The target is a PIN domain-containing protein from Sulfuracidifex.

Target sequence: MIIVVAPSAYSLLPELAEIQKKENVVFYLTTMGISFALKHKIDVDSFLDVGFKVRAFSHKPPKVPGIEDYELEAALVAKELDGFLLTTDEKVKQRAEELGVKIIDLESLSRSS

Starting binder sequence: QESRARKLLESVLKFAQEPGDEDYREVFEQMLETVKEEAKEVEDNEEELKLLRIAERILESILER

Predicted complex (target, then binder):
């Protein structure tokens, strides 16, 4: 199962690392997401070290009102990989669903463990 | 504050966002080599090593494609 972590959900990374130990899941961060994390001093190196992967969207993204470019990147990568987007931001969730992106939440992941 | 490690990481992120993976594979391989060499030069600087490890992991993930 492929899950792309939106920057809005980076506060959950420690919990996702614990879930990764128990589940057959591949977590992806995105290149604009890492730029966001560096700007906001969010630790990402520990998670890359334990197997989180990195991707950028392989095409020119469309313009989507009401969503930040780094959140849109995560949604588009999730769609491109035929995976799920994990986000805690309701606006990001709504925009991603309008784009046909599958959404997963932390509660669903925790119950599957 | 601009360090060599931060500039390297920012270059990796910039190139990773460009379309056309096949045209850039040699560039990414060269960047990975540079990142590994720079890590040897700053082995006593934990903050610099952290940035270079991030850059290394990004490049490894891209080159797996």
């Amino acid at each position: 199962m492929i899950i792309v972590v939106a920057p809005s959900a980076y506060s959950l990374l420690p919990e996702l690392a614990e879930i990764q130990k128990k589940e057959n899941v591949v977590f992806y961060l995105t290149t604009m997401g890492i730029s966001f994390a560096l700007k906001h001093k969010i630790d990402v190196d520990s998670f890359l070290d334990v197997g989180f992967k990195v991707r950028a969207f392989s095409h020119k993204p469309p313009k989507v009102p009401g969503i930040e470019d780094y959140e849109l990147e995560a949604a588009l990568v999730a769609k491109e990989l035929d995976g799920f987007l994990l986000t805690t931001d309701e606006k990001v969730k709504q925009r991603a669903e309008e784009l046909g992106v599958k959404i997963i939440d932390l509660e669903s992941l925790s119950r599957s463990s | 504050q601009e360090s060599r490690a931060r500039k390297l990481l920012e270059s990796v992120l910039k190139f990773a966002q460009e379309p056309g993976d096949e045209d850039y594979r040699e560039v990414f391989e060269q960047m990975l080599e540079t990142v590994k060499e720079e890590a040897k030069e700053v082995e006593d600087n934990e903050e610099e090593l952290k940035l270079l490890r991030i850059a290394e992991r990004i490049l490894e993930s891209i080159l797996e494609r």

All structures and outcomes here come from computational prediction rather than measurement, and real binding may differ.

## Design 1: Lys50→Gly, Glu64→Leu

In the binder's third helix, Lys50 rests against target Asp45 and Glu64 forms a salt bridge with target Lys53. The design scores below the starting one, which remains the working design. Gly50 hardly reaches Asp45, Leu64 finds no lasting partner, and binder Arg53 loses its salt bridge to target Asp49. Weaker charge pairing is a likely cause.

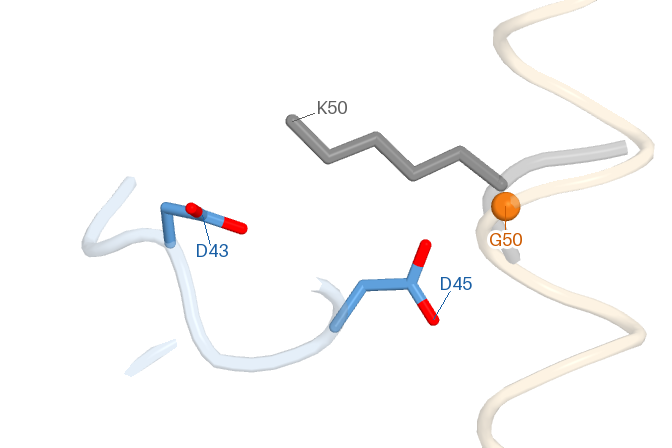
Lys50→Gly near target Asp43 and Asp45, with the old side chain gray, the new one orange and target residues blue. In every panel, a dashed line is a polar contact in that particular model; some don't hold up in repeat predictions, and the text doesn't count them.

## Design 2: Ile54→Val, Arg57→Glu

Binder Ile54 and Arg57 both lie against target Leu48; Ile54 also meets Asp45, and Arg57 pairs with Asp49. This design also scores below the working design. Val54 keeps its contacts and adds target Ile34, but Glu57 gives up the salt bridge and puts negative charge near an acidic patch, probably the greater cost.

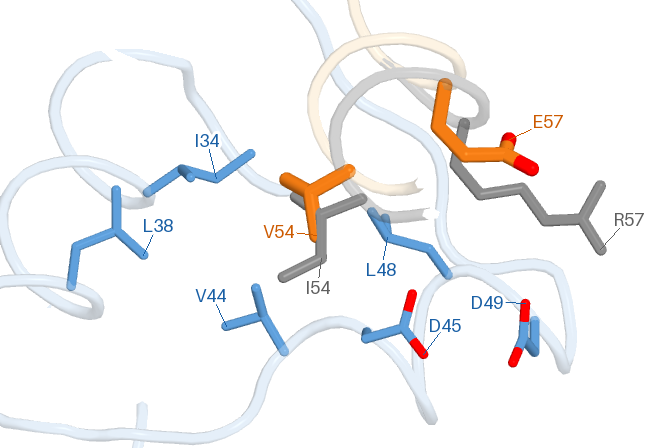
Ile54→Val and Arg57→Glu near target Ile34, Asp45, Leu48 and Asp49.

## Design 3: Ile54→Thr, Arg57→Tyr

The same binder positions, facing target Asp45, Leu48 and Asp49, now take hydroxyl-bearing side chains. The result scores below the working design. Thr54 trades Asp45 for target Ile34, and Tyr57 hydrogen-bonds to Asp49, which may be a poor substitute for a salt bridge. Binder Glu64 also loses its pairing with target Lys53.

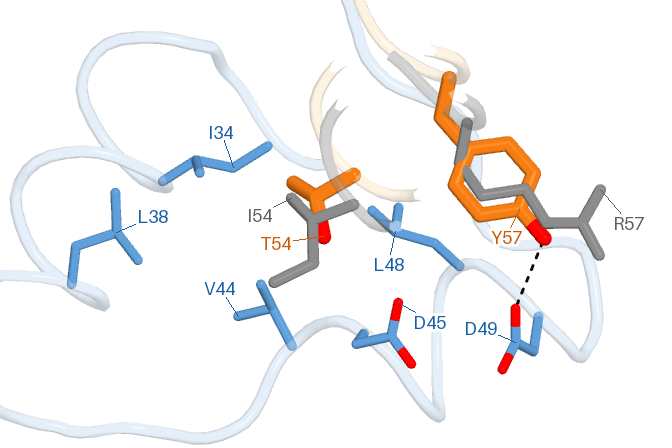
Ile54→Thr and Arg57→Tyr near target Ile34, Asp45, Leu48 and Asp49.

## Design 4: Leu9→Gln, Glu64→Gln

Leu9, in the binder's first helix, contacts target Leu38, while Glu64 pairs with target Lys53. With glutamine at both, the design scores far below the working design. The binder cannot be placed reliably, so its contacts are unknown. Weakening a hydrophobic contact and a charge pair together could explain this.

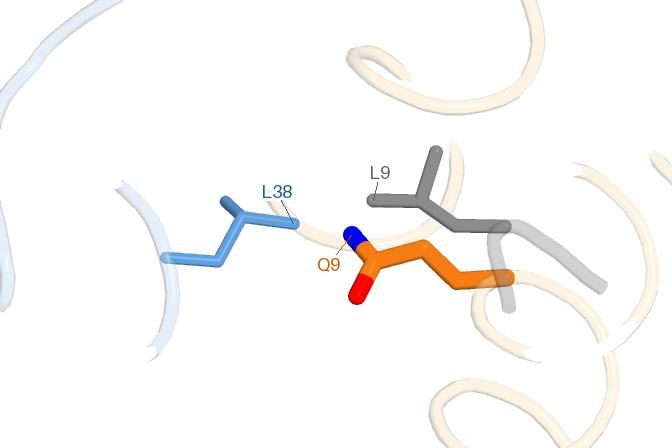
Leu9→Gln beside target Leu38.

## Design 5: Leu9→Asn, Arg65→Met

Binder Leu9 touches target Leu38, and the terminal Arg65 lies against target Arg55, bringing like charges together. The pair scores below the working design. Met65 keeps its contact without the repulsion, but Asn9 only grazes Leu38. A short, polar side chain probably covers that leucine poorly.

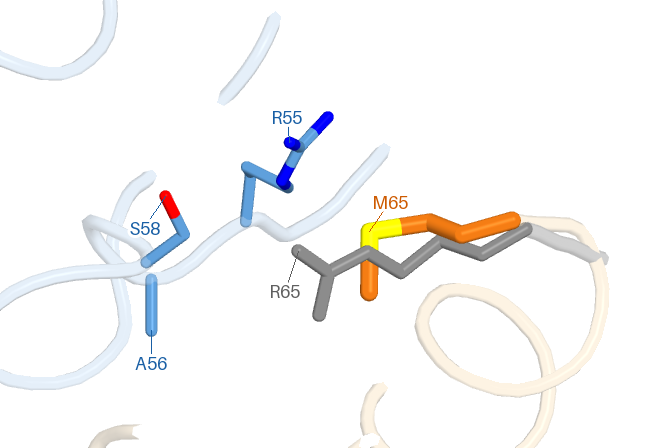
Arg65→Met near target Arg55, Ala56 and Ser58.

## Design 6: Arg53→Lys, Ile54→His

Binder Arg53 forms a salt bridge with target Asp49, and Ile54 sits against target Asp45 and Leu48. The design scores far below the working design, and no dependable arrangement of the complex emerges. Since lysine preserves the charge, the polar histidine beside Leu48 is the likelier cause, though the two are not separated.

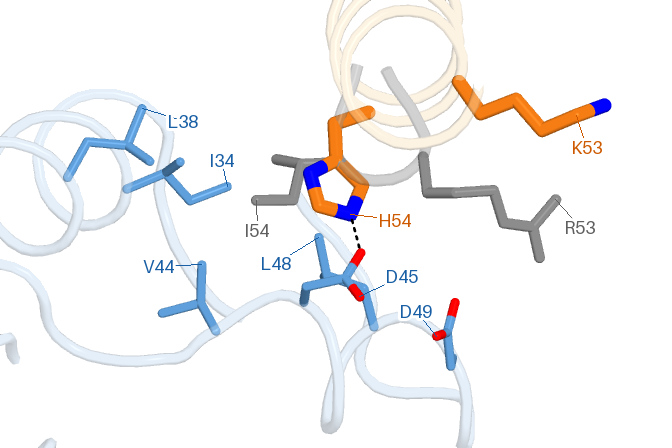
Arg53→Lys and Ile54→His near target Asp45, Leu48 and Asp49.

## Design 7: Gln17→Glu, Arg65→Asn

Gln17, in the loop after the binder's first helix, touches target Thr31; Arg65 faces target Arg55. This combination scores below the working design. Glu17 shifts to target Met32, and Asn65 stays against Arg55. A negative charge may suit the uncharged Thr31 and Met32 badly enough to outweigh the relief from repulsion.

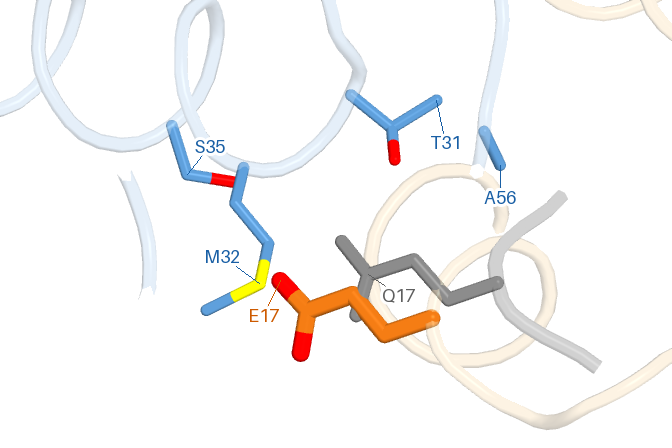
Gln17→Glu near target Thr31, Met32, Ser35 and Ala56.

## Design 8: Gln17→Leu, Leu51→Asn

Binder Gln17 contacts target Thr31, whereas Leu51, in the third helix, only brushes target Leu38. The design scores far below the working design, with the binder's placement uncertain. Leucine cannot hydrogen-bond through its side chain, and asparagine is a poor helix former, so either might be responsible.

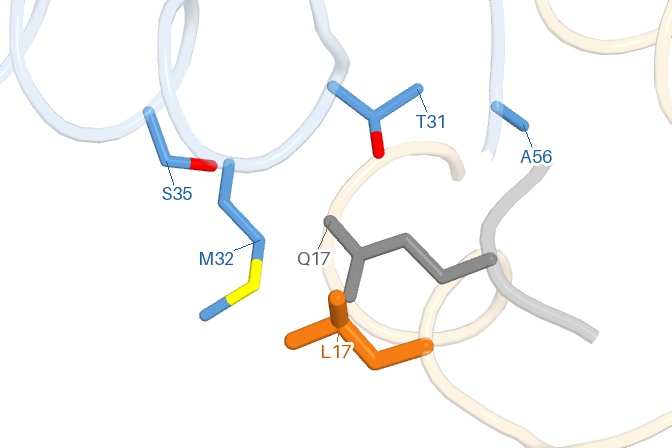
Gln17→Leu near target Thr31, Met32, Ser35 and Ala56.

## Design 9: Ile54→Tyr, Ile58→Val

Binder Ile54 meets target Asp45 and Leu48, and Ile58 meets target Ile34 and Val54. The design scores level with the working design, and neither change is kept. Tyr54 takes over the Ile34 contact that Val58 gives up. Binder Gln17 gains hydrogen bonds while Arg53 loses its salt bridge, so the effects may cancel. Position 54 appears to have room for a large ring.

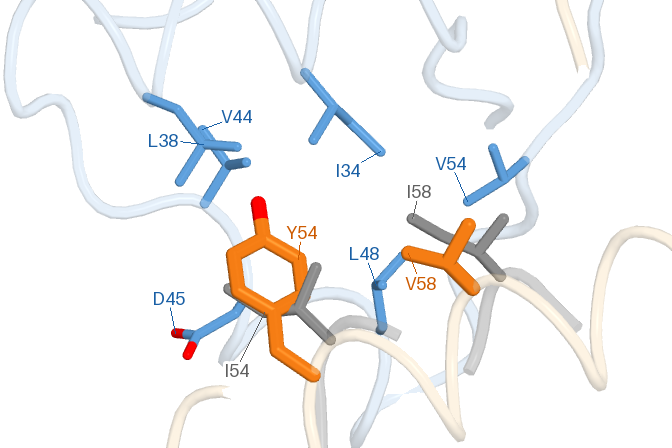
Ile54→Tyr and Ile58→Val near target Ile34, Asp45, Leu48 and Val54.

## Design 10: Ile58→Val, Arg65→Gln

Binder Ile58 touches target Ile34 and Val54, and Arg65 sits close to the positive target Arg55. This design scores far above the working design and replaces it. Val58 retains the target Val54 contact, Gln65 hydrogen-bonds to Arg55, and binder Pro19 reaches target His59. Turning repulsion into a hydrogen bond plausibly drives the gain, although Val58 may contribute. Met65 and Asn65 made no such bond.

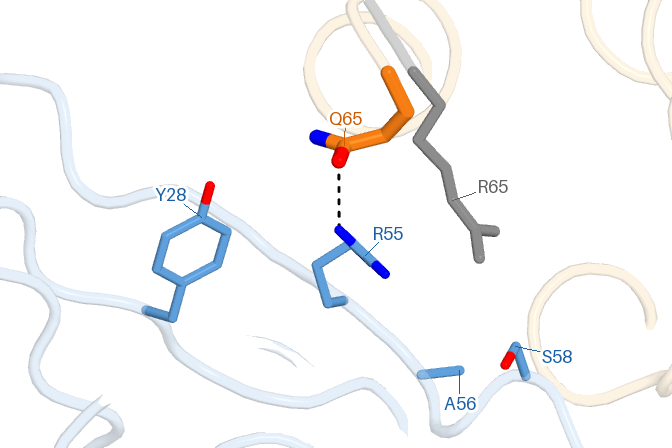
Arg65→Gln near target Tyr28, Arg55, Ala56 and Ser58.

## Design 11: Gly20→Ser, Tyr24→Lys

Gly20, in the binder's loop, lightly touches target Ser58, and Tyr24, in the second helix, makes no lasting target contact. The design scores above the working design, so both changes are carried forward. Ser20 still only skims Ser58, and Lys24 has no regular partner. The contacts do not explain the gain.

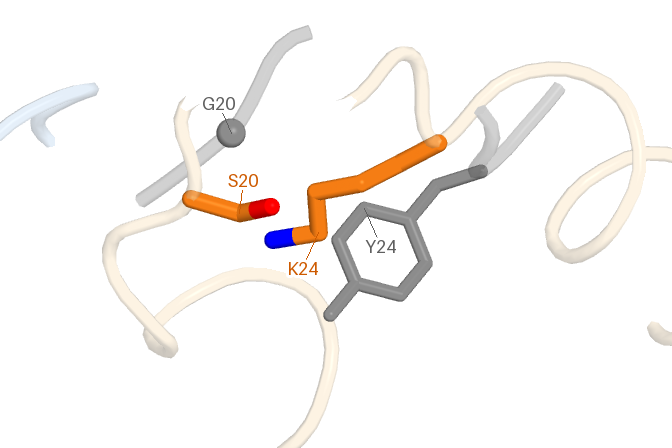
Gly20→Ser and Tyr24→Lys, with no target residue close enough to be drawn.

## Design 12: Glu18→Gly, Phe28→Leu

Neither Glu18 in the binder's loop nor Phe28 in its second helix consistently touches the target. The result scores above the working design and takes its place. Gly18 forms a backbone-to-backbone hydrogen bond with target Phe57, perhaps allowed by glycine's flexibility, while Leu28 stays out of the interface. The binder's first helix also engages more: Arg6 meets target Leu38, Leu13 meets target Ser35, and Glu10 hydrogen-bonds to that serine.

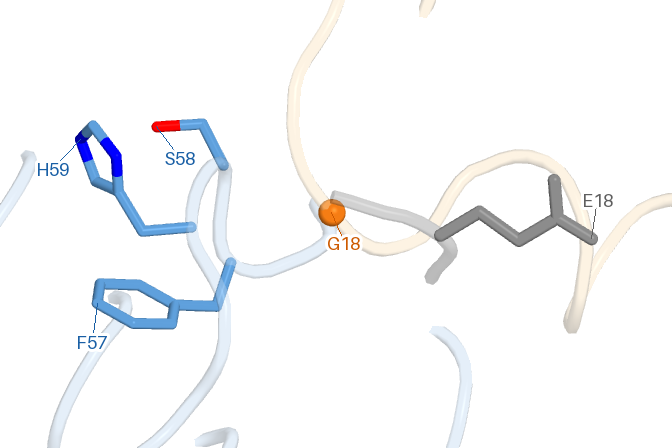
Glu18→Gly near target Phe57, Ser58 and His59.

## Design 13: Leu9→Val, Gln17→Asn

Binder Leu9 contacts target Leu38, and Gln17 now hydrogen-bonds to target Thr31 while touching Met32 and Ala56. Shortening both gives a design that scores below the working design. Val9 still reaches Leu38. Asn17 bonds to target Thr31 and Glu73 but loses Ala56, suggesting that reach matters more here than an added hydrogen bond.

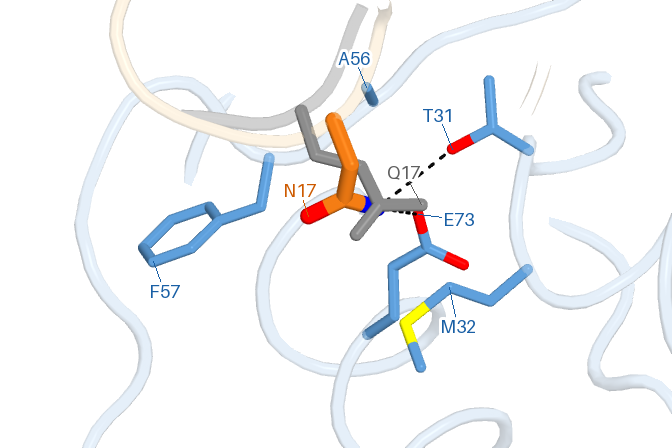
Gln17→Asn near target Thr31, Met32, Ala56 and Glu73.

## Design 14: Arg6→Glu, Ser61→Gly

Binder Arg6 rests on target Leu38. Ser61, in the third helix, touches target Lys53 and Val54 and hydrogen-bonds to the latter's backbone. The design scores below the working design. Glu6 leaves the interface, and Gly61 has no hydroxyl to make that bond. Binder Glu10 and Gln17 lose hydrogen bonds too, and new contacts around target Ala56 apparently do not compensate.

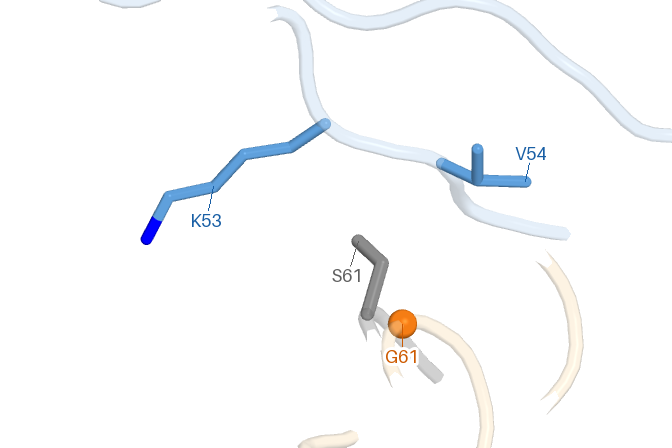
Ser61→Gly beside target Lys53 and Val54.

## Design 15: Gln17→Asn, Ile62→Val

Binder Gln17 spans target Thr31, Met32 and Ala56, while Ile62 has slight contact with target Thr31 and Val54. This pair scores far below the working design. Asn17 again exchanges Ala56 for Glu73, and Val62 loses touch. Binder Glu64 and Gln65 lose their bonds to target Lys53 and Arg55, so Ile62 may help seat the end of the third helix.

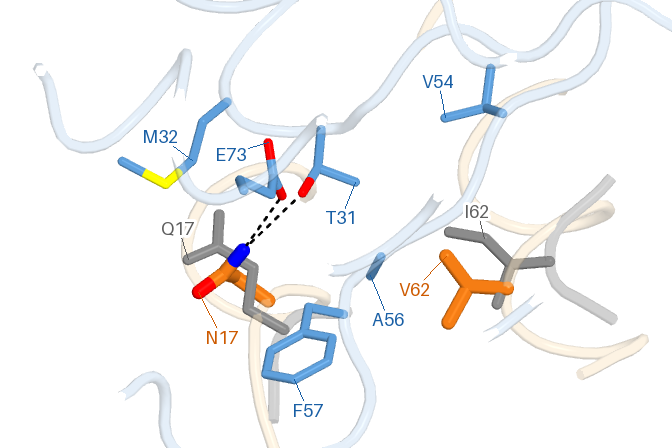
Gln17→Asn and Ile62→Val near target Thr31, Met32, Val54, Ala56 and Glu73.

## Design 16: Gln17→Asn, Leu32→Met

Binder Gln17 contacts target Thr31, Met32 and Ala56; Leu32, in the second helix, has no regular target partner. The design scores below the working design. The new methionine stays off the interface, while Asn17 bonds to target Glu73 but loses both Thr31 and Ala56, the more visible explanation.

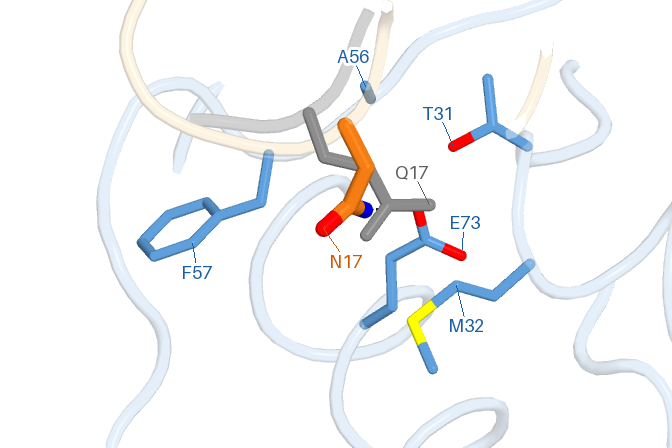
Gln17→Asn near target Thr31, Met32, Ala56 and Glu73.

## Design 17: Gln17→Asn, Arg57→Lys

Binder Gln17 bonds to target Thr31, while Arg57 pairs with target Asp49 and hydrogen-bonds to the backbone of Leu48. Together the changes score below the working design. Lys57 forms salt bridges with target Asp45 and Asp49 but misses the backbone bond, and Asn17 again loses Thr31 and Ala56. Either loss could matter.

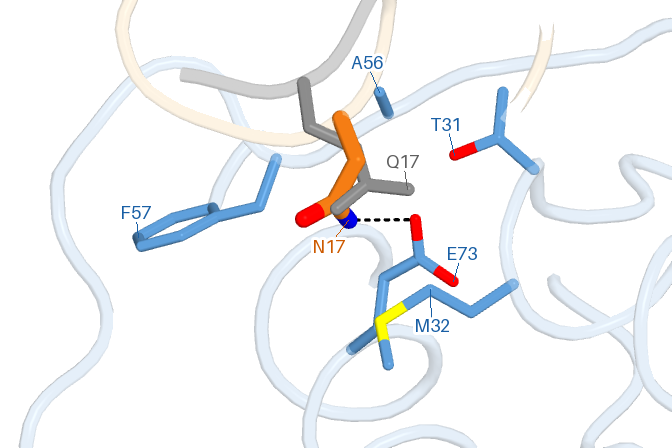
Gln17→Asn near target Thr31, Met32, Ala56 and Glu73.

## Design 18: Lys14→Glu, Gln17→Asn

Lys14, in the binder's first helix, has no consistent target contact, and Gln17 meets target Thr31, Met32 and Ala56. The design scores below the working design. Glu14 finds no partner, and Asn17 keeps Thr31 but swaps Ala56 for Glu73. Binder Arg6, Glu10 and Gly18 lose the contacts gained in design 12, suggesting that the helix and loop shift together.

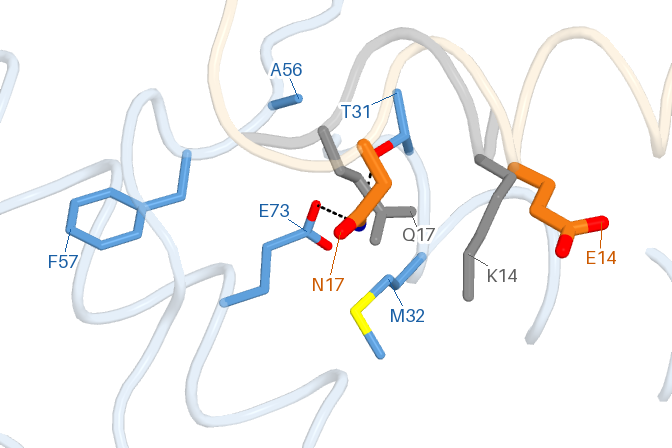
Lys14→Glu and Gln17→Asn near target Thr31, Met32, Ala56, Phe57 and Glu73.

## The final design and what the target favors

Design 12 is the best overall and scores far above the start, with a confidently predicted interface. It carries Glu18→Gly, Gly20→Ser, Tyr24→Lys, Phe28→Leu, Ile58→Val and Arg65→Gln.

Final sequence: QESRARKLLESVLKFAQGPSDEDKREVLEQMLETVKEEAKEVEDNEEELKLLRIAERVLESILEQ

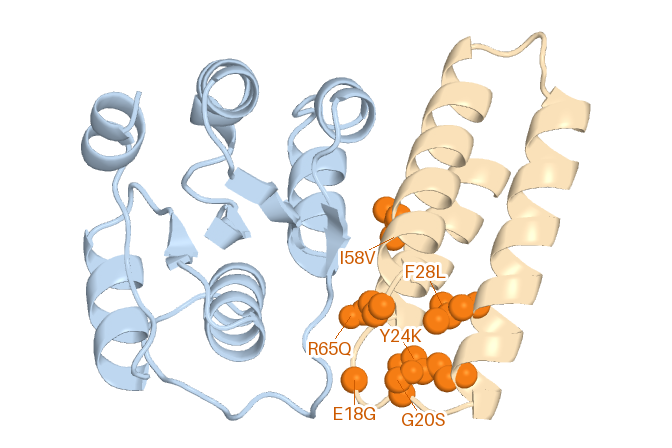
The final complex, with the target pale blue, the binder pale orange and side chains that differ from the start as orange spheres.

Because changes came in pairs, preferences at single positions are inferences. The predictions favor hydrophobic binder residues against the target's nonpolar patches: Leu9 on Leu38, Leu13 on Thr31 and Ile34, and Val58 on Val54, with Ile62 nearby. Position 54 appears to accept isoleucine or tyrosine.

Around these, they favor complementary polar groups. Binder Lys50 and Arg57 face the target's acidic Asp45 and Asp49, Glu64 pairs with target Lys53, and a neutral Gln65 hydrogen-bonds to target Arg55. Binder Glu10 and Ser61 bond to target Ser35 and the Val54 backbone. In the loop, Gln17 reaches target Thr31, Met32 and Ala56, and Gly18 meets the backbone of target Phe57.

The predictions argue against polar amides at binder position 9, threonine or histidine at 54, replacing Gln17 or Arg57, and placing like charges opposite target Asp49 or Arg55.